# Mutations in a nanobody designed against SarZ

The target is the HTH-type transcriptional regulator SarZ from Cytophagales.

Target sequence: MTNLKEDPGFQFYVASRLISQAYREPLEELGLTYPQYLVMLVLWEKDGQMVSQIGEKLQLDSGTLTPLLKRLESVNLVKRVRSEVDERKVEIELTYPGKSLQSKAQHITEKINGFFNTWDEKQFNQLNLFMEKLINDFKPNLK

Starting nanobody, numbered sequentially rather than by an antibody scheme: EVQLVESGGGLVQAGGSLRLSCVASGITLKGRIMAWYRQPPGNERDWVATIVHDVTDYADSVKGRFTVSRDNAKNTLYLQMNSLEPEDTATYYCWDLALDIWGQGTLVTVSS

Modelled complex:
């Protein structure tokens, strides 16, 4: 019988499902899907970015990202604006409704962070470093 | 099952008013990000208004004339349309961002 607790692939699968489940109710209250929320997080940190820049930060290709941005634009949370520096470049900017949503998202982020109450700061930071290492090790070997 | 049902459309004289309703079943509308769209005859759907929790925004063509509101007790989204013009003639739809669902639409005809 395979010992699944020693299988990192299985452990990540379980952790991913549980974390996604923890986001479900807060995201429903916010009114966004998780991918939509991630796009908004990137723009709340730095407004006015090209699609390629957003895609790089989220590790999403344009085929996945373009429909997400179209949905957010359709509800007037973001808008497409030609760059002041180079008019051939199109940037994604927050609208007033898009900016106004940030404070509600902050409350959701704080609620989710509560699930890490048994973790000290060092453990949490090490988790993030391990996740970065895992992502970097797998990314160049897949394709 | 989740449904959005628009109502309140009809024929109205230019300068008149109508209030459209979008009643939701299967979901609670409180806090949701929703929009009103309209489709003039023979044209594409155009954005009219958005409500993001308690923040609203409007297309330039309807600013000052249209108001979006939400009644959580009735689970209903409203579009109050004042000073109607013939170019406001369209089928009006409500839409929910996260679920990507539309109502069936309600026709508004504004005669001169």
């Amino acid at each position: 019988m395979t010992n699944l607790k020693e299988d990192p692939g299985f452990q990540f699968y379980v952790a991913s499902r549980l974390i996604s489940q923890a986001y479900r109710e807060p995201l429903e209250e916010l009114g966004l899907t998780y991918p939509q929320y991630l796009v908004m997080l990137v723009l709340w940190e730095k407004d006015g970015q090209m699609v390629s820049q957003i895609g790089e930060k989220l590790q999403l290709d344009s085929g996945t990202l373009t429909p997400l941005l179209k949905r957010l634009e359709s509800v007037n949370l973001v808008k497409r604006v030609r760059s002041e520096v180079d008019e051939r470049k199109v940037e994604i900017e927050l609208t007033y409704p898009g900016k106004s949503l940030q404070s509600k998202a902050q409350h959701i982020t704080e609620k989710i962070n509560g699930f890490f109450n048994t973790w000290d700061e060092k453990q949490f930071n090490q988790l993030n470093l391990f996740m970065e290492k895992l992502i970097n090790d797998f990314k160049p070997n897949l394709k | 099952e989740v449904q959005l049902v628009e109502s309140g459309g009809g024929l109205v004289q230019a300068g008149g008013s109508l209030r459209l309703s979008c009643v939701a079943s299967g979901i609670t509308l409180k806090g949701r990000i929703m929009a009103w769209y309209r489709q003039p005859p023979g044209n594409e759907r155009d954005w009219v208004a958005t409500i993001v929790h308690d923040v609203t925004d409007y297309a330039d063509s309807v600013k000052g004339r249209f108001t979006v509101s939400r009644d959580n007790a009735k689970n209903t989204l409203y579009l109050q349309m004042n000073s109607l013009e013939p170019e406001d003639t369209a089928t009006y739809y409500c839409w929910d961002l996260a679920l990507d669902i539309w109502g069936q639409g309600t026709l508004v005809t504004v005669s001169s």

All structures and binding outcomes described here are computed, and none comes from an experiment.

## Step 1: Asp57Ser and Ala98Arg

With Asp57Ser in CDR2 and Ala98Arg in CDR3, the nanobody is predicted to bind more tightly than the starting design. Ala98 touches only the target's Leu32, whereas arginine also reaches Glu28 and Gly31 and hydrogen-bonds to the Leu32 backbone. Ser57 keeps the aspartate's hydrogen bond to target Asn76 but loses contact with Pro97. The arginine's reach may help, although neither mutation is tested alone. This variant becomes the reference, the best design so far and the basis for further mutations.

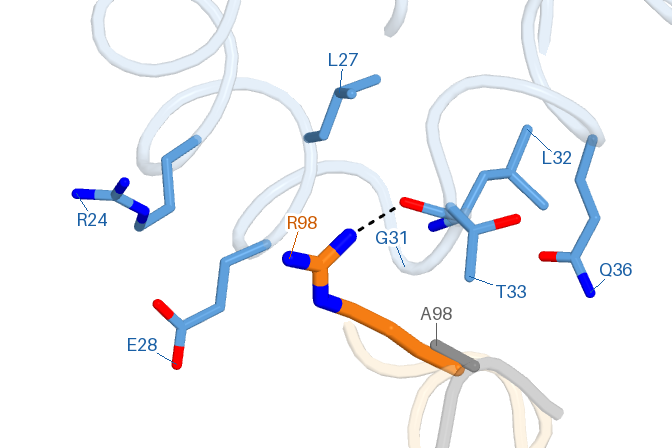
Ala98Arg near target Glu28, Gly31 and Leu32, with the old side chain in gray, the new one in orange and target residues in blue. The close-ups each come from a single predicted structure, whose polar contacts are dashed; the text follows the consensus of the predictions, so the two can differ.

## Step 2: Ile33Asn and His53Asp

Ile33Asn in CDR1 and His53Asp in CDR2 are expected to make a far weaker binder. In the reference, Ile33 lies against target Gly31, Leu32 and Leu101, while His53 hydrogen-bonds to the backbone of target Leu30 and touches Lys104. The variant cannot be placed reliably on the target, so its contacts are unknown. Putting an amide among leucines and shortening a hydrogen-bonding side chain could both be costly. Neither mutation is kept.

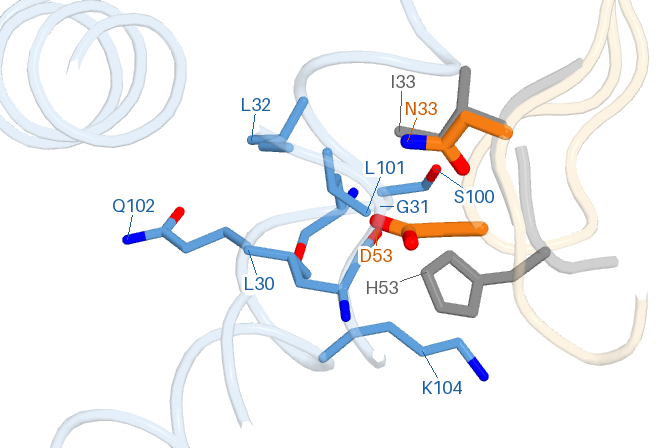
Ile33Asn and His53Asp overlaid on the reference pose, near target Leu30, Leu32, Leu101 and Lys104.

## Step 3: Arg32Lys and Arg98Asn

When Arg32Lys in CDR1 is paired with Arg98Asn, the modelled interface improves. Asn98 trades the arginine's contacts for a hydrogen bond to target Gln36, a natural partner for another amide. Arg32 only grazes target Glu28, and Lys32 makes no persistent contact.

Elsewhere, binder Ile33 shifts from target Leu101 to Val75 and Leu77, and binder Ala35 also meets Val75. Binder Tyr37 loses its hydrogen bond to target Ser74, and binder Trp95 its contact with target Arg71. A smaller residue at 98 may let the nanobody settle differently, but the mutations' effects cannot be separated. Both enter the reference.

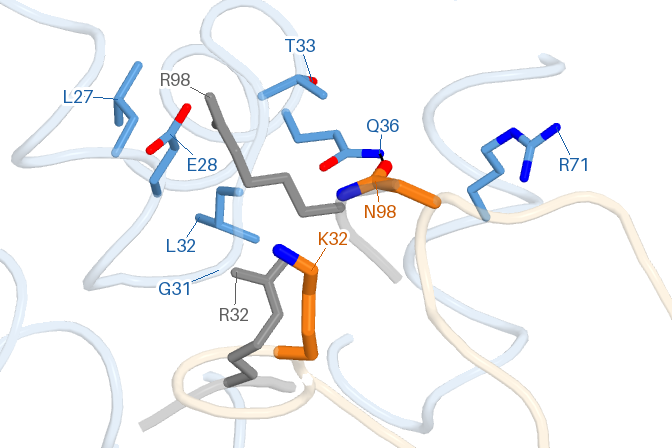
Arg98Asn and Arg32Lys, with target Glu28, Gly31, Leu32 and Gln36.

## Step 4: Lys32Arg and Leu99Tyr

Combining the reversion Lys32Arg with Leu99Tyr in CDR3 gives a design predicted to bind more weakly. Leu99 only brushes target Arg71, and neither new side chain engages the target consistently. Among several indirect changes, binder Ala35 and Leu97 lose contact with target Val75 and Leu72, respectively, while binder Asn98 gains a hydrogen bond to the target's Gly31 backbone. These mixed changes offer no clear explanation, and the reference stands.

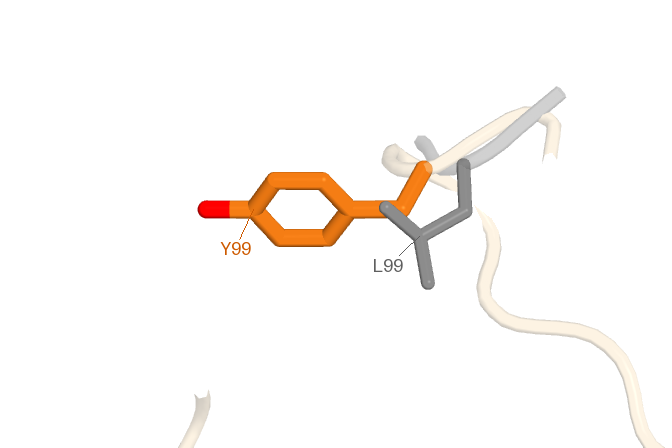
Leu99Tyr, with no target residue near enough to be shown.

## Step 5: Val52Ile and Leu97Tyr

With Val52Ile in CDR2 and Leu97Tyr in CDR3, the modelled interface deteriorates sharply. In the reference, Val52 touches target Leu101, and Leu97 nestles among target Gln36, Arg71, Leu72 and Val75. No dependable binding orientation emerges for the variant. Both mutations add bulk, so crowding at either site is plausible, and both are discarded.

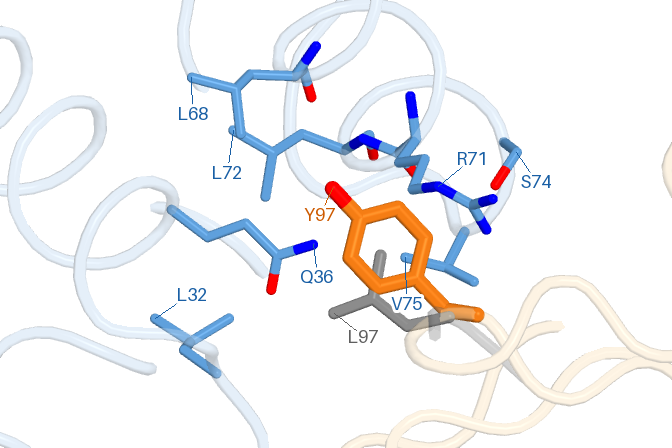
Leu97Tyr superimposed on the reference pose, among target Gln36, Arg71, Leu72 and Val75.

## Step 6: His53Phe

The His53Phe variant is expected to be a weaker binder. Phenylalanine preserves the contacts with target Leu30 and Lys104 and adds Leu101, but it has no ring nitrogen to hydrogen-bond to the Leu30 backbone. A salt bridge between binder Asp54 and target Lys104 also disappears, while binder Asn98 gains a hydrogen bond to target Gly31. The gains apparently fail to repay the losses, so His53 stays.

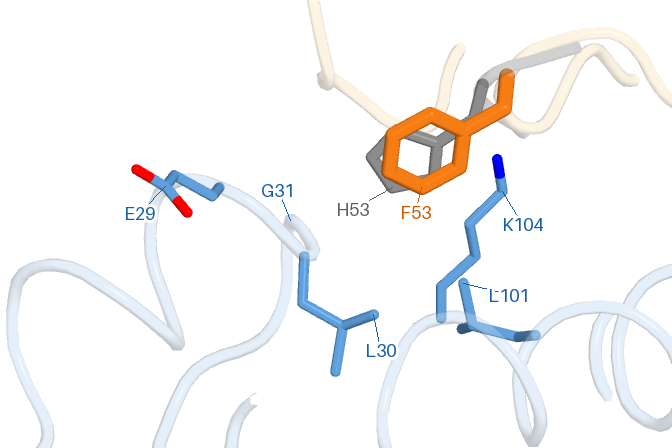
His53Phe beside target Leu30, Leu101 and Lys104.

## Step 7: Ile33Thr and Asp100Ser

A nanobody carrying Ile33Thr and the CDR3 mutation Asp100Ser is predicted to bind much more weakly. In the reference, Ile33 covers target Gly31, Leu32, Val75 and Leu77, and Asp100 forms a salt bridge with target Arg71. The variant's placement is too uncertain to assign contacts. Threonine offers less nonpolar surface and serine lacks the charge, so either could be responsible. The reference is unchanged.

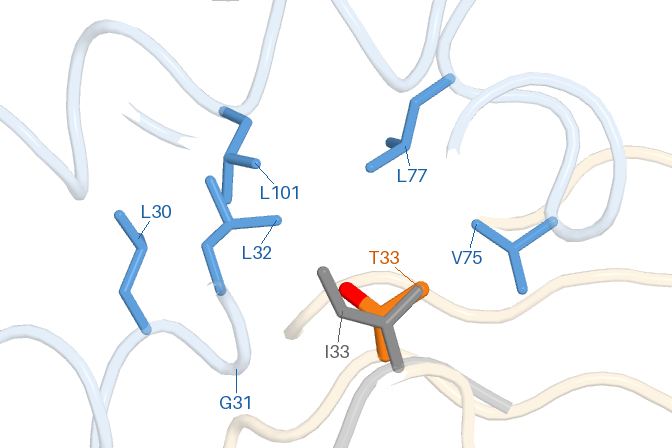
Ile33Thr near target Gly31, Leu32, Val75 and Leu77.

## Step 8: Ala35Met and Ser57Asp

Ala35Met in CDR1, together with Ser57Asp, makes the modelled interface deteriorate greatly. In the reference, Ala35 rests against target Val75, and Ser57 hydrogen-bonds to target Asn76 and touches Pro97. The variant yields no trustworthy complex. Because the starting design accommodates Asp57, crowding by methionine is a reasonable suspicion, though this step does not isolate it. Both mutations are dropped.

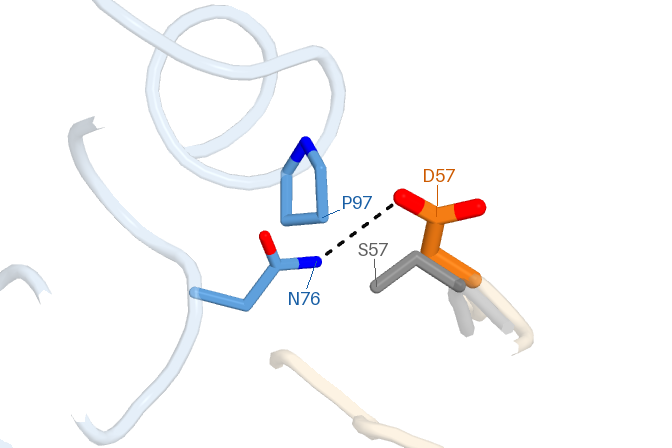
Ser57Asp with target Asn76 and Pro97.

## Step 9: Val52Tyr and Asp100Asn

The variant with Val52Tyr and Asp100Asn is expected to be a much weaker binder. Its position on the target is unresolved, so any explanation rests on the reference. Tyrosine may be too large where Val52 meets target Leu101, and neutral asparagine cannot reproduce the salt bridge to target Arg71. Neither mutation is carried forward.

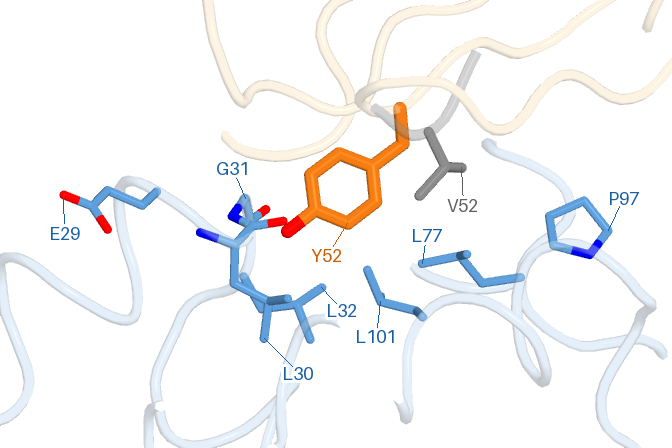
Val52Tyr overlaid on the reference pose, near target Leu77, Pro97 and Leu101.

## Step 10: Leu97Phe

With Leu97Phe alone, the nanobody is predicted to bind more weakly. Phe97 keeps the leucine's contacts with target Gln36, Arg71 and Val75 and its backbone hydrogen bond to Arg71, but touches Leu32 in place of Leu72. Binder Val52 and Trp95 gain contacts, whereas binder Ile33, Ala35 and Asp54 lose theirs with target Leu77, Val75 and Lys104, respectively. The larger ring seems to fit at the expense of other parts of the interface. Leu97 is retained.

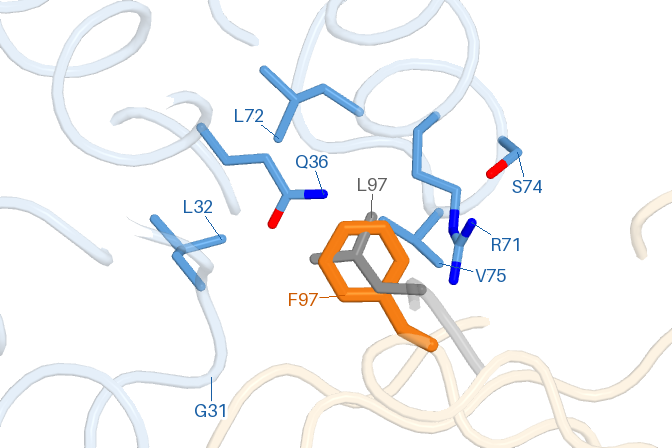
Leu97Phe among target Leu32, Gln36, Arg71, Leu72 and Val75.

## Step 11: Val55Asn

After Val55Asn in CDR2, the modelled interface deteriorates markedly. Valine lies against target Tyr96, Pro97 and Ser100, while asparagine makes only a hydrogen bond to Ser100. The tyrosine and proline rings probably favor a nonpolar partner, whose loss the new bond does not offset. Val55 remains.

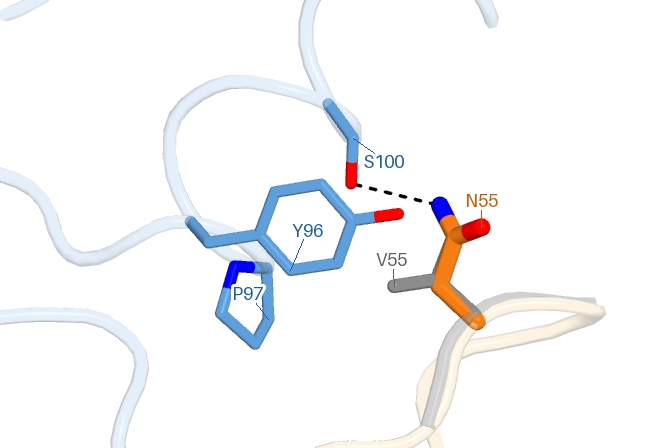
Val55Asn facing target Tyr96, Pro97 and Ser100.

## Step 12: Asn98Ser

Asn98Ser is expected to produce a far weaker binder. Serine touches target Leu32 but lacks the hydrogen bond to Gln36, presumably because it is too short. The contacts of binder Ile33 with target Leu77 and of binder Ala35 with target Val75, acquired in step 3, also vanish. Binder Tyr37 regains its bond to target Ser74, evidently without compensating. The reference keeps Asn98.

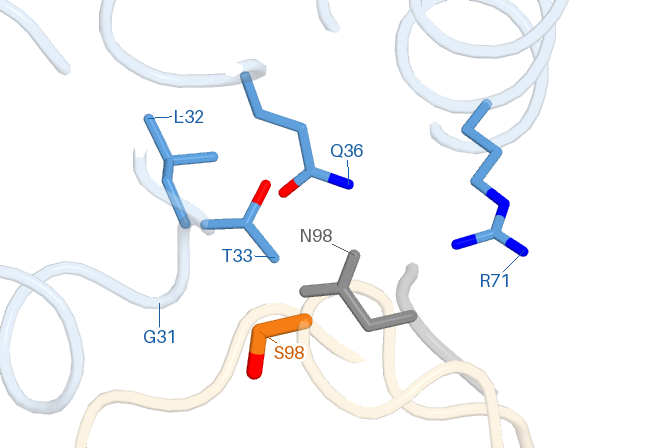
Asn98Ser near target Gly31, Leu32 and Gln36.

## Step 13: Thr50Ser

With Thr50Ser in CDR2, the nanobody is predicted to bind more tightly. Serine keeps the hydrogen bond to the backbone of target Val75 but gives up threonine's packing against that residue. Binder Val52 now reaches target Pro97, and binder Asn98 bonds to the target's Gly31 backbone, while binder Asp54 and Val55 lose contact with target Lys104 and Ser100, respectively.

Removing a methyl group may ease a tight fit, but the same gains appear in step 4, so the contacts do not fully explain the result. This variant becomes the reference.

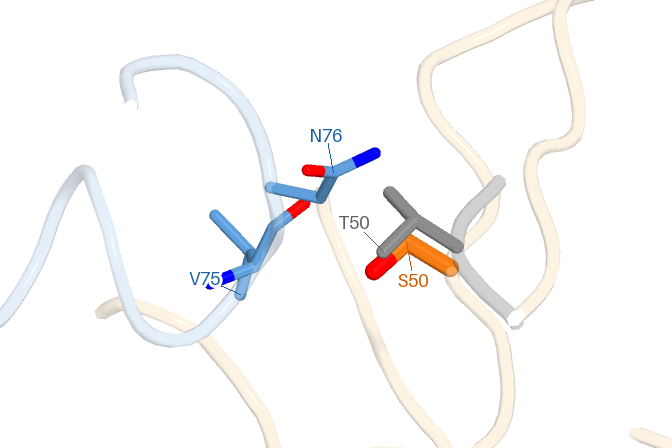
Thr50Ser beside target Val75 and Asn76.

## Step 14: His53Phe and Asn98Arg

When His53Phe and Asn98Arg are combined, the modelled interface deteriorates severely. Phe53 again gains target Leu101 and forfeits the hydrogen bond to Leu30. Arg98 recovers its contacts from step 1 but lacks the asparagine's bonds to target Gly31 and Gln36. Binder Leu97 also loses its backbone bond to target Arg71. Broader packing appears to be a poor substitute for these hydrogen bonds, though each mutation's share is unknown. Neither is adopted.

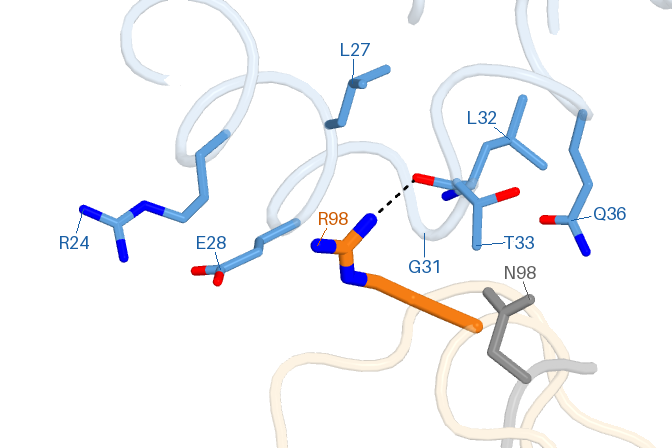
Asn98Arg with target Glu28, Gly31, Leu32 and Gln36.

## Step 15: Val55Leu and Ser57Gly

The design with Val55Leu and Ser57Gly is predicted to bind far more weakly. Leu55 touches target Ser100 instead of Tyr96 and Pro97, and Gly57 loses the serine's hydrogen bond to target Asn76 and its contact with Pro97. Shape may matter as well as hydrophobicity at 55, but the missing hydroxyl or added flexibility at 57 could also be the cause. The reference is retained.

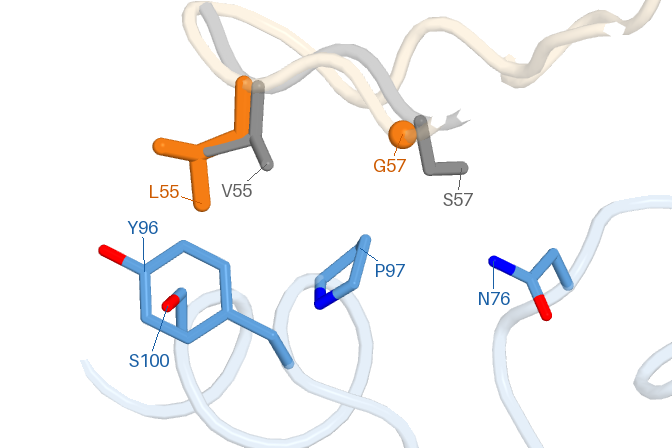
Val55Leu and Ser57Gly near target Asn76, Tyr96, Pro97 and Ser100.

## Final design: Arg32Lys, Thr50Ser, Asp57Ser and Ala98Asn

The best design is the one from step 13. It is expected to be a much stronger binder than the starting nanobody, and its interface is modelled with confidence.

Final sequence: EVQLVESGGGLVQAGGSLRLSCVASGITLKGKIMAWYRQPPGNERDWVASIVHDVTSYADSVKGRFTVSRDNAKNTLYLQMNSLEPEDTATYYCWDLNLDIWGQGTLVTVSS

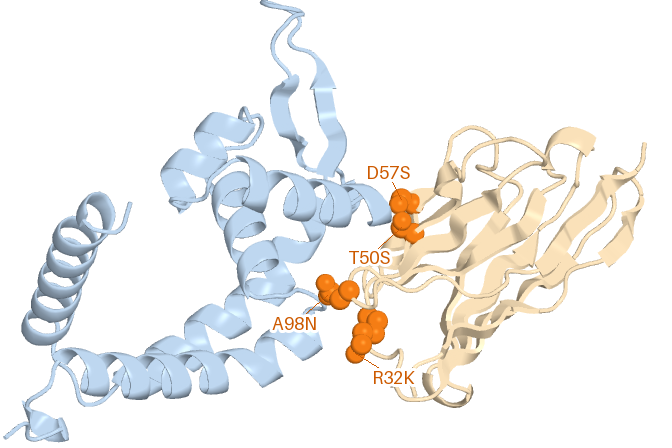
The final complex, with the target in pale blue, the binder in pale orange and side chains that differ from the start as orange spheres.

## What the predictions favor against SarZ

The predictions favor aliphatic side chains on the target's nonpolar surface. Binder Ile33 covers target Gly31, Val75 and Leu77; binder Val52 meets target Leu77, Pro97 and Leu101; and binder Val55 rests on target Tyr96 and Pro97. Binder Ala35 and Leu97 also converge on target Val75.

Around this core, they favor polar groups of the right reach. The binder's Ser50 and His53 hydrogen-bond to the target backbone at Val75 and Leu30, its Ser57 to target Asn76, and its Asn98 to target Gly31 and Gln36. Binder Asp100 supplies a negative charge opposite target Arg71. The binder's aromatic Tyr37, Trp47 and Trp95 engage target Ser74 or Asn76, but are never varied.

Single mutations argue most strongly against asparagine at binder position 55 and serine at 98, and also against phenylalanine at 53 or 97. Paired mutations give less certain evidence, but there the predictions favor avoiding polar residues at 33, extra bulk at 35 or 52, and loss of the charge at 100.